The site on this bacterial VOC family protein poses a mixed chemical problem. Its strands expose aliphatic, aromatic and small polar side chains, while the neighbouring loops carry several acids, so a binder has to cover greasy surface without stranding polar groups away from water. All structures and binding outcomes here come from a model, not from measurement.

Target sequence: MTEQATAEATSTAGAPFEYAGNIVISVNVSNLEQSLAWYREALGCEEIYKLADYGWAEVATGTPGVSIGLGQTEDPKFEGGTTPTFGVKDIVAARAHLESKGARFDGDTYEIEGMVKLTTFYDPDGNPWMLAQSLEGANPSEN

Starting minibinder, 64 residues: SDEEERRRRRRRRQIRRHVNAFLAFGGGKLSEEEIDRTVEKIIYDFLKEAGFEEDFDEMLAEVR

A model of the two together, with the target as the first chain:
Amino acid sequence: MTEQATAEATSTAGAPFEYAGNIVISVNVSNLEQSLAWYREALGCEEIYKLADYGWAEVATGTPGVSIGLGQTEDPKFEGGTTPTFGVKDIVAARAHLESKGARFDGDTYEIEGMVKLTTFYDPDGNPWMLAQSLEGANPSEN
Amino acid sequence: SDEEERRRRRRRRQIRRHVNAFLAFGGGKLSEEEIDRTVEKIIYDFLKEAGFEEDFDEMLAEVR
């Protein structure tokens, strides 16, 4: 079986919608600089970028496509302090699929025009997940 | 009331999740002013939907 001849036929994605290729695991933390140092030293997670005015940073993990978002807040123990977020290519399609499987969503998909679409859903135990569709790639020349 | 407090906490979690996701996925090289306006809009939209507009300043201070 040659890769070129059967690339689509041998896809093992099995995915019911098209993932964008990344997940950001958002974690609330009490001290951004302390957490950046900890994740770097403990897990080898290097800073990708930081928005100091919003107490936010994203760090790369050792797994391609998986990053951790660190969000500084005064009360990081606030219930729901960790929310994994999948990037998806088409949030309408992804949401429709999840709804067909009984997933409960927290309101309508929220759109920031030209920037992003966001939605929250829950697994059967109430654990939160988000889907994010970045719209900056709406220009066909972006890949 | 206990029910109102639970609804308020749920809404605050939702707001925080959306702000974080916007910062992670909202794209690129937005100016500080664009980020500020967008964060404020997220907070306002979700608080207004739930009837908790009085929490705006507290929520904004929390995310900054």

The binder's first helix lies across the target's strands, and its second helix reaches target Tyr54, Tyr110 and Ile112. Mutations always refer to the binder. Each candidate is built from, and compared with, the best design so far, called the working design.

If A50G goes ahead, the starting design is predicted to be outperformed as a binder. This position in the second helix has no steady contact with the target as either alanine or glycine, so the contacts do not explain the gain. A50G enters the working design.

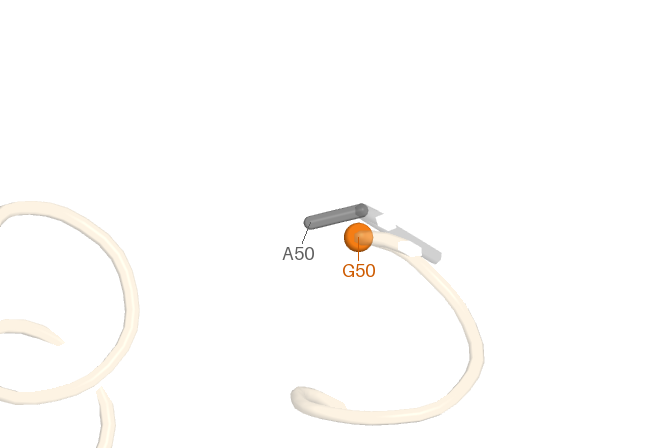
A50G, with the old side chain gray and the new residue orange; target residues, blue in close-ups, are too distant to appear here. Dashes in these pictures mark polar contacts in a single prediction; the description keeps to bonds found in a majority of the models.

In the variant with R10H and G26E, modelled binding is stronger than in the working design. Binder His10 replaces a salt bridge to target Asp106 with a hydrogen bond. Further along the first helix, where glycine only grazes target Met115 and Val116, Glu26 rests against both and hydrogen-bonds to target Ser134, which loses its bond to the backbone of binder Phe25. Filling that space may help, though neither mutation is tested alone. Both are kept.

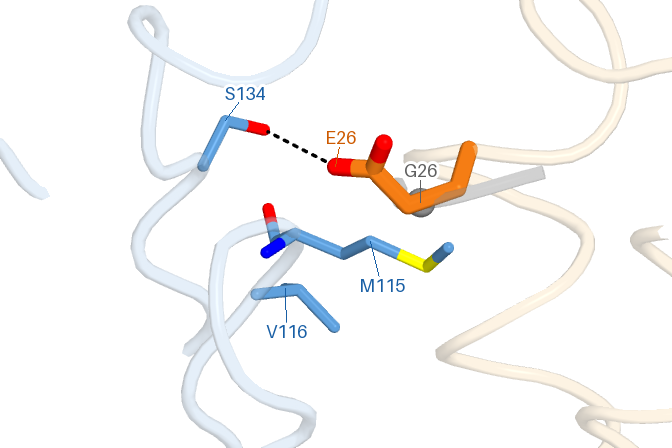
G26E beside target Met115, Val116 and Ser134.

On this prediction, L23F with F25H would make binding far weaker. In the working design, binder Leu23 leans on target Trp56 and bonds through its backbone to target Tyr49, while binder Phe25 sits against target Val24, Thr85, Gly87 and Ala132. The candidate cannot be placed reliably. A polar imidazole may suit that patch poorly, or the new ring at 23 may crowd its neighbours. Neither mutation is kept.

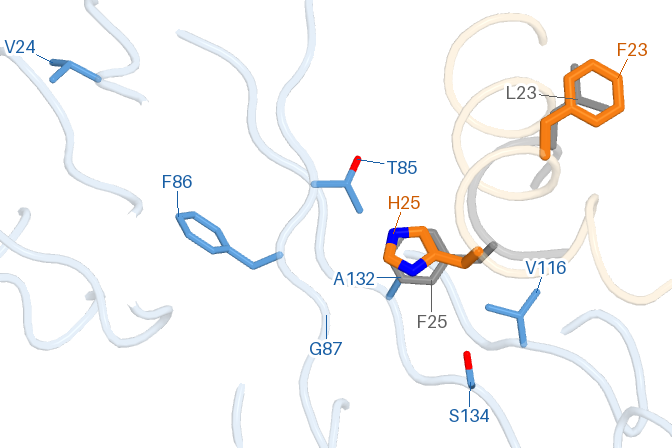
F25H and L23F, with target residues including Val24, Thr85, Gly87 and Ala132.

Versus the working design, E4I with E58D is expected to bind about equally well. These positions, in the first and third helices, make no lasting contact with the target before or after, which fits the lack of effect. The working design stays as it is.

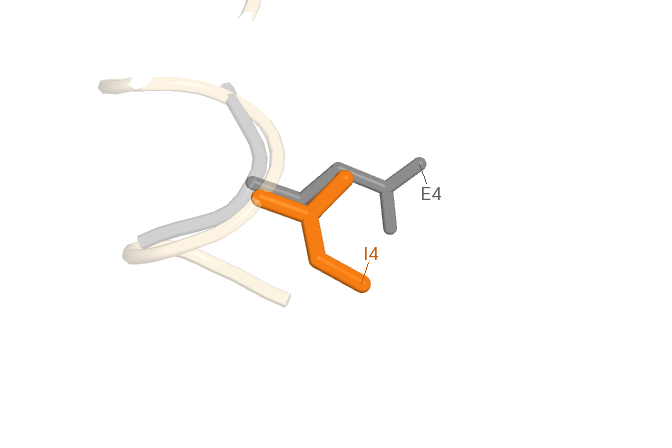
E4I, with no target residue near enough to draw.

If D2E, R16I, A24S and F46M go ahead, the working design is predicted to remain by far the better binder. Binder position 2 is off the interface throughout, but the others all give up contacts: Arg16 its hydrogen bond to target Thr73 and salt bridge to target Glu79, Ala24 its fit against target Val24 and Trp56, and Phe46 its contact with target Tyr110. Losing nonpolar contact on two helices plausibly contributes, but the cost cannot be apportioned. The set is dropped.

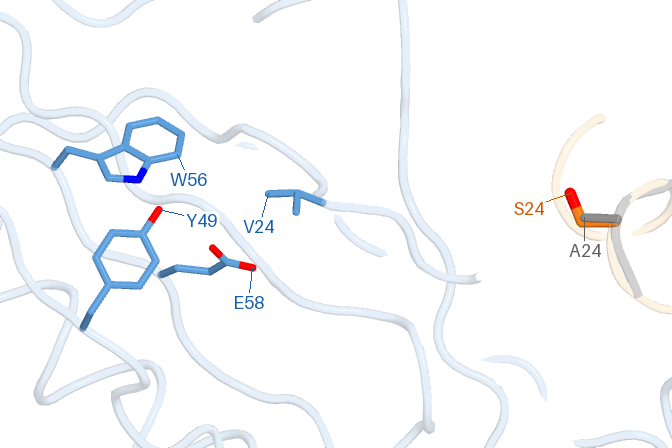
A24S among target Val24, Tyr49, Trp56 and Glu58.

In the Y44S variant, computed binding is about as strong as in the working design. Neither side chain at this second-helix position engages the target. Binder Glu26 loses its hydrogen bond to target Ser134 at no evident cost, suggesting that this bond matters little. The mutation is not adopted.

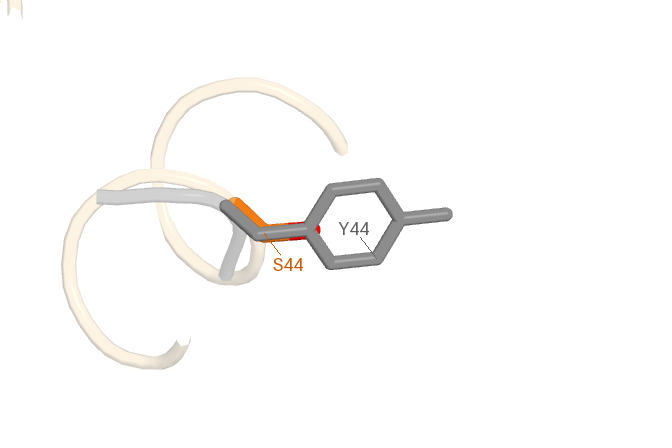
Y44S, with no target residue within drawing range.

On this prediction, H10R, E26M, E40K and F52W together would weaken binding. Binder Arg10 fails to replace the histidine's hydrogen bond to target Asp106, and binder Gln14 also lets go of that residue. Methionine at 26 still covers target Met115 and Val116, without the bond to Ser134, while binder positions 40 and 52 stay off the interface. The loosened hold on Asp106 is a possible cause, and the candidate is set aside.

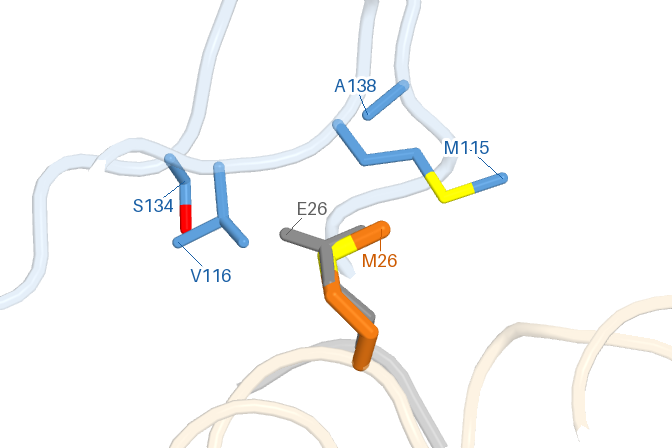
E26M with target Met115, Val116, Ser134 and Ala138.

Versus the working design, H10T with G28I is predicted to bind far worse. No dependable pose emerges, so the new contacts are unknown. Threonine may be too short to reach target Asp106 as histidine does. Binder Gly28, which just brushes target Tyr49, lies near the end of the first helix, where a branched residue could strain the backbone. Both mutations are discarded.

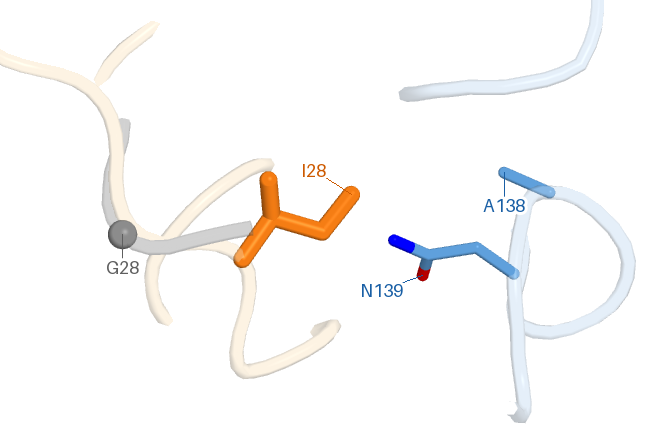
G28I laid onto the earlier design's pose, near target Ala138 and Asn139.

If A24L and G28S go ahead, the working design is expected to stay the better binder. Leucine keeps the alanine's contacts with target Val24 and Trp56 and also reaches target Glu58, while serine settles against target Tyr49. Extra contact need not mean a better fit: leucine may crowd a carboxylate, or the backbone may prefer glycine at 28. Neither is carried forward.

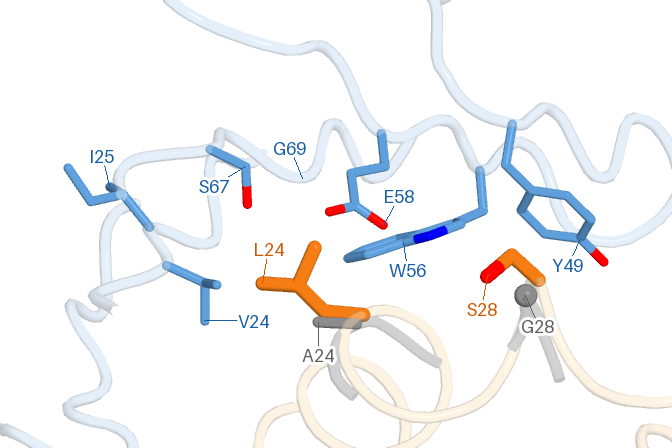
A24L and G28S, with target residues including Val24, Tyr49, Trp56 and Glu58.

In the variant combining R16Q, E40K, Y44S and E58D, predicted binding is stronger than in the working design. Binder Gln16 gives up the arginine's links to target Thr73 and Glu79, and the other three positions have no steady contact. Elsewhere, binder Arg17 gains a salt bridge to target Asp106 and trades contact with target Pro128 for Thr120, and binder Gln14 bonds to the Asp106 backbone. This rearrangement may outweigh the hydrogen bonds lost by binder Glu26 and Arg64, although no single mutation can take the credit. All four join the working design.

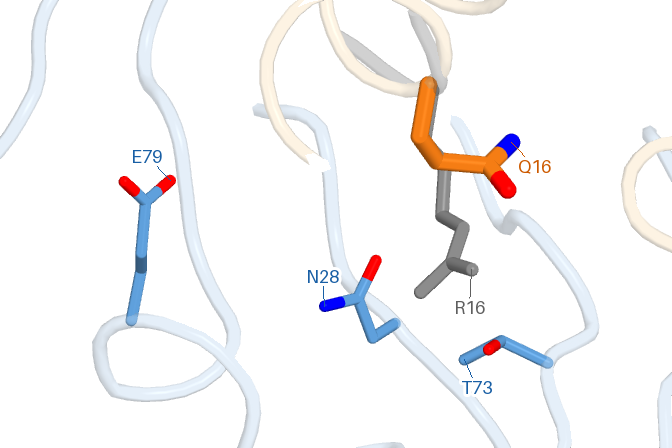
R16Q with target Asn28, Thr73 and Glu79.

On this prediction, G28I with I42Y would make binding weaker. Binder Ile28 now meets target Tyr49, but in the second helix, Tyr42 touches only target Ile112, where isoleucine spans both Tyr110 and Ile112. Binder Gln14 and Arg17 also lose their new links to target Asp106. Either loss could matter, and the pair is rejected.

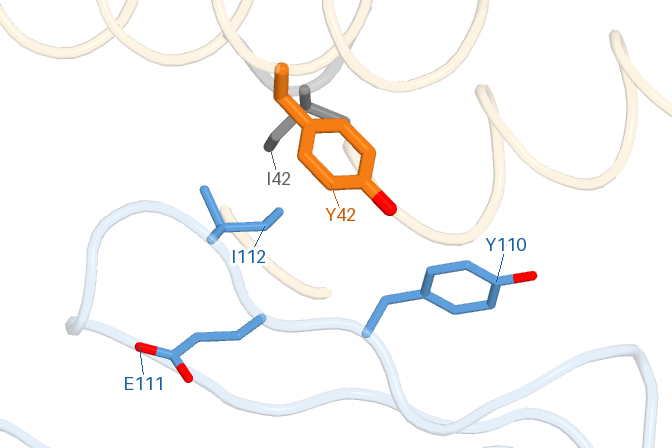
I42Y beside target Tyr110, Glu111 and Ile112.

Versus the working design, A24S alone binds worse in the model. Alanine touches target Val24 and Trp56, whereas serine keeps only Val24. The likely reason is that a hydroxyl gives up water for little return in a nonpolar spot that a methyl group already suits. Binder Ala24 stays.

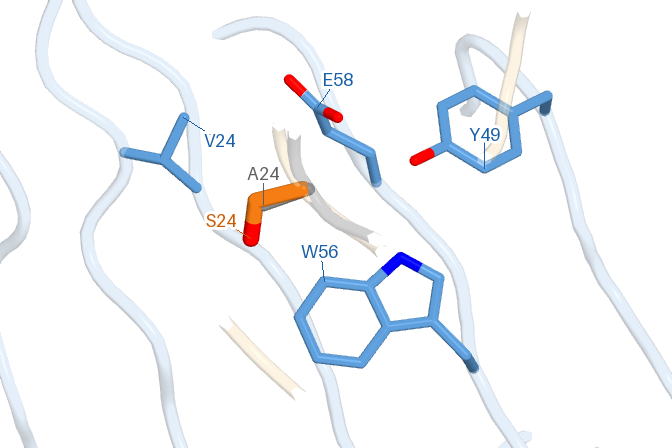
A24S facing target Val24, Tyr49, Trp56 and Glu58.

If R17G, A21V, F25Q and E26L go ahead, the working design is predicted to remain much the better binder. The model finds no trustworthy placement for this candidate. Glycine removes the side chain that bridges target Glu79 and Asp106, valine adds bulk where alanine fits against target Leu118 and Met130, and glutamine puts an amide in place of a well-packed ring. Any of these could be damaging, while leucine beside target Met115 and Val116 looks chemically milder. None is retained.

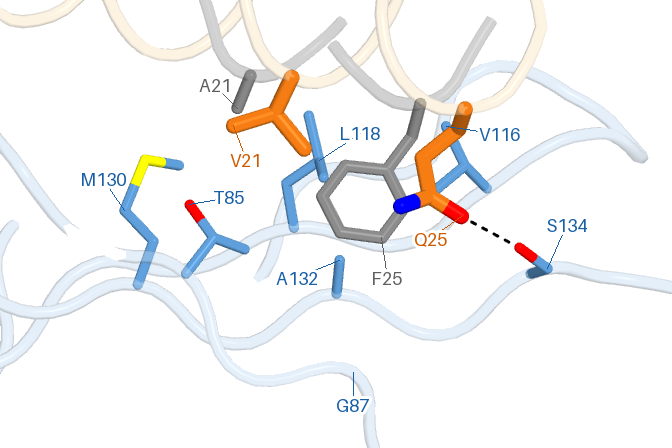
F25Q and A21V, with target residues including Thr85, Gly87, Leu118, Met130 and Ala132.

In the R13D variant, computed binding is weaker than in the working design. Binder Arg13 lies along target Phe78 and Glu79, and aspartate holds neither. Binder Arg17 also loses its salt bridge to Glu79, and contacts with target Trp56 and Tyr49 slip further along the helix. A short acid probably both covers this loop poorly and repels its glutamate, so the arginine stays.

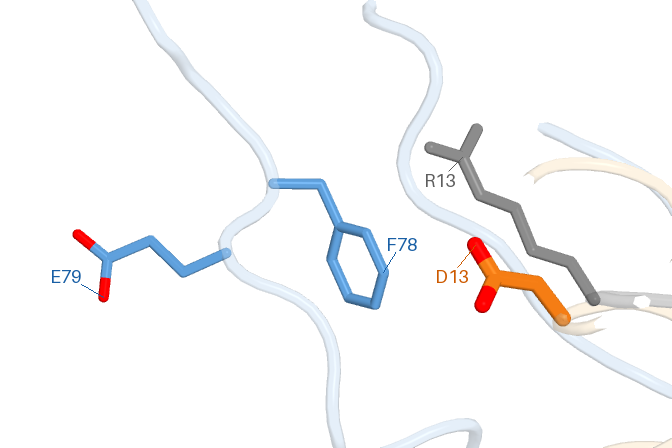
R13D next to target Phe78 and Glu79.

On this prediction, R13W with E26M would leave binding about the same. Tryptophan keeps the contacts with target Phe78 and Glu79 and extends to target Tyr122 and Pro128. Methionine preserves packing against target Met115 and Val116 while removing a negative charge near target Glu136. The salt bridge to Glu79 passes from binder Arg17 to binder Arg9. Position 13 may therefore need reach more than positive charge, though the two mutations could offset each other. The working design is unchanged.

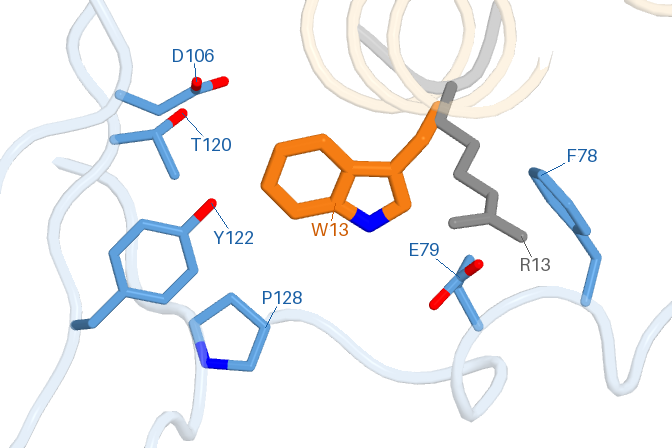
R13W, with target residues including Phe78, Glu79, Tyr122 and Pro128.

Versus the working design, the combination of H10R, L23K, E26M and S44Y is expected to bind far worse. Binder position 10 loses its bond to target Asp106, and binder Val39 separates from target Tyr54. Lysine at 23 retains the leucine's contacts and adds a hydrogen bond to the Tyr54 backbone, but a charge beside target Trp56 may be costly to shield from water. Binder Met26 packs much as glutamate does, and Tyr44 stays off the interface. The contacts do not fully explain so large a drop, and nothing is kept.

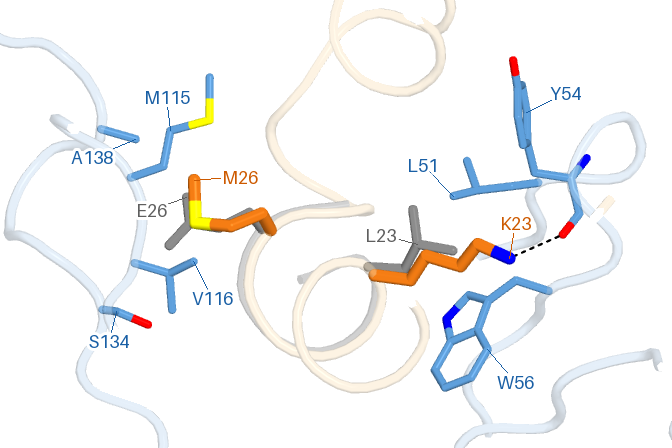
E26M and L23K, with target residues including Tyr54, Trp56, Met115 and Val116.

If I42L goes ahead, the working design is predicted to be roughly matched. Leucine holds target Tyr110 but not Ile112, and binder His18 loses its own contact with Tyr110. This part of the second helix seems to tolerate a reshaped aliphatic side chain of the same size. With no gain, binder Ile42 remains.

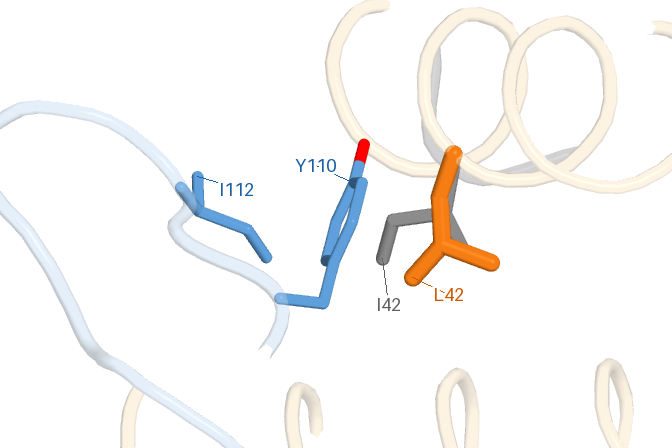
I42L beside target Tyr110 and Ile112.

In the variant with H10R, E26K, S44Y and A61D, modelled binding is weaker than in the working design. Binder Arg10 forms a salt bridge to target Asp106 in place of the hydrogen bond. Binder Lys26 bonds to the backbone of target Met115 and touches target Ser134, but leaves Val116. Binder positions 44 and 61 make no steady contact, although binder Glu62 now bonds to target Thr73, close to the like charge of target Glu74. These mixed changes point to no clear cause, and the candidate is dropped.

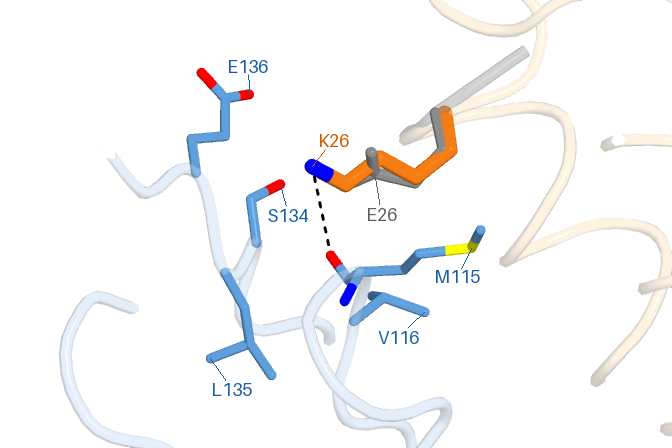
E26K, with target residues including Met115, Val116, Ser134 and Glu136.

On this prediction, E26F would make little difference to binding. Phenylalanine covers target Met115 and Val116 as glutamate does, and rests against target Glu136 without the charge repulsion. This suggests that the position supplies mainly packing and does not need a carboxylate. Binder Glu26 stays.

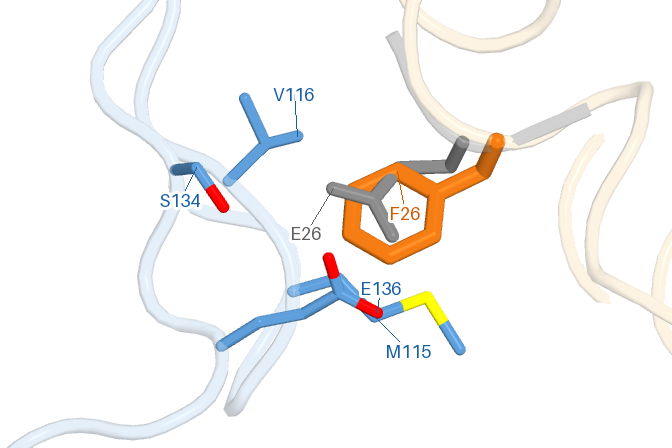
E26F with target Met115, Val116, Ser134 and Glu136.

The best design overall carries R10H, R16Q, G26E, E40K, Y44S, A50G and E58D. It is predicted to bind far better than the starting design, and its interface is modelled with confidence.

Final sequence: SDEEERRRRHRRRQIQRHVNAFLAFEGGKLSEEEIDRTVKKIISDFLKEGGFEEDFDDMLAEVR

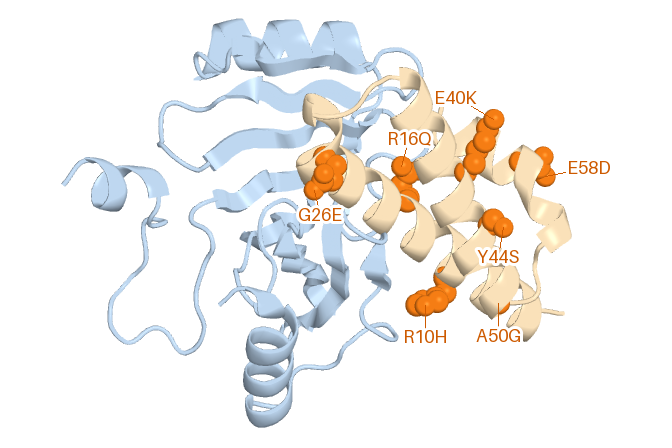
The final complex, with the target pale blue, the binder pale orange and side chains that differ from the start as orange spheres.

The predictions favor a first helix with a closely fitted nonpolar face: binder Ala21 against target Leu118 and Met130, Leu23 against target Trp56, Ala24 against target Val24 and Trp56, and Phe25 over target Val24, Thr85, Gly87 and Ala132. The evidence is cleanest for Ala24, where serine alone weakens predicted binding. Polar replacements at 25, lysine or phenylalanine at 23, added bulk at 21 or 24 and loss of Gly28 all look risky, but appear only in combinations. Binder position 26 accepts glutamate, phenylalanine and apparently methionine, each covering target Met115 and Val116.

Toward the acidic loops, the predictions favor binder Arg17 bridging target Glu79 and Asp106, with binder His10 and Gln14 also bonding to Asp106. Every candidate that replaces His10 fares worse, though none changes it alone. Binder position 13 suits a large side chain that reaches target Phe78 and Glu79, and aspartate is best avoided there. On the second helix, the favored design keeps an aliphatic residue at 42 and Phe46 by target Tyr110, with binder Ile35 and Val39 against target Tyr54.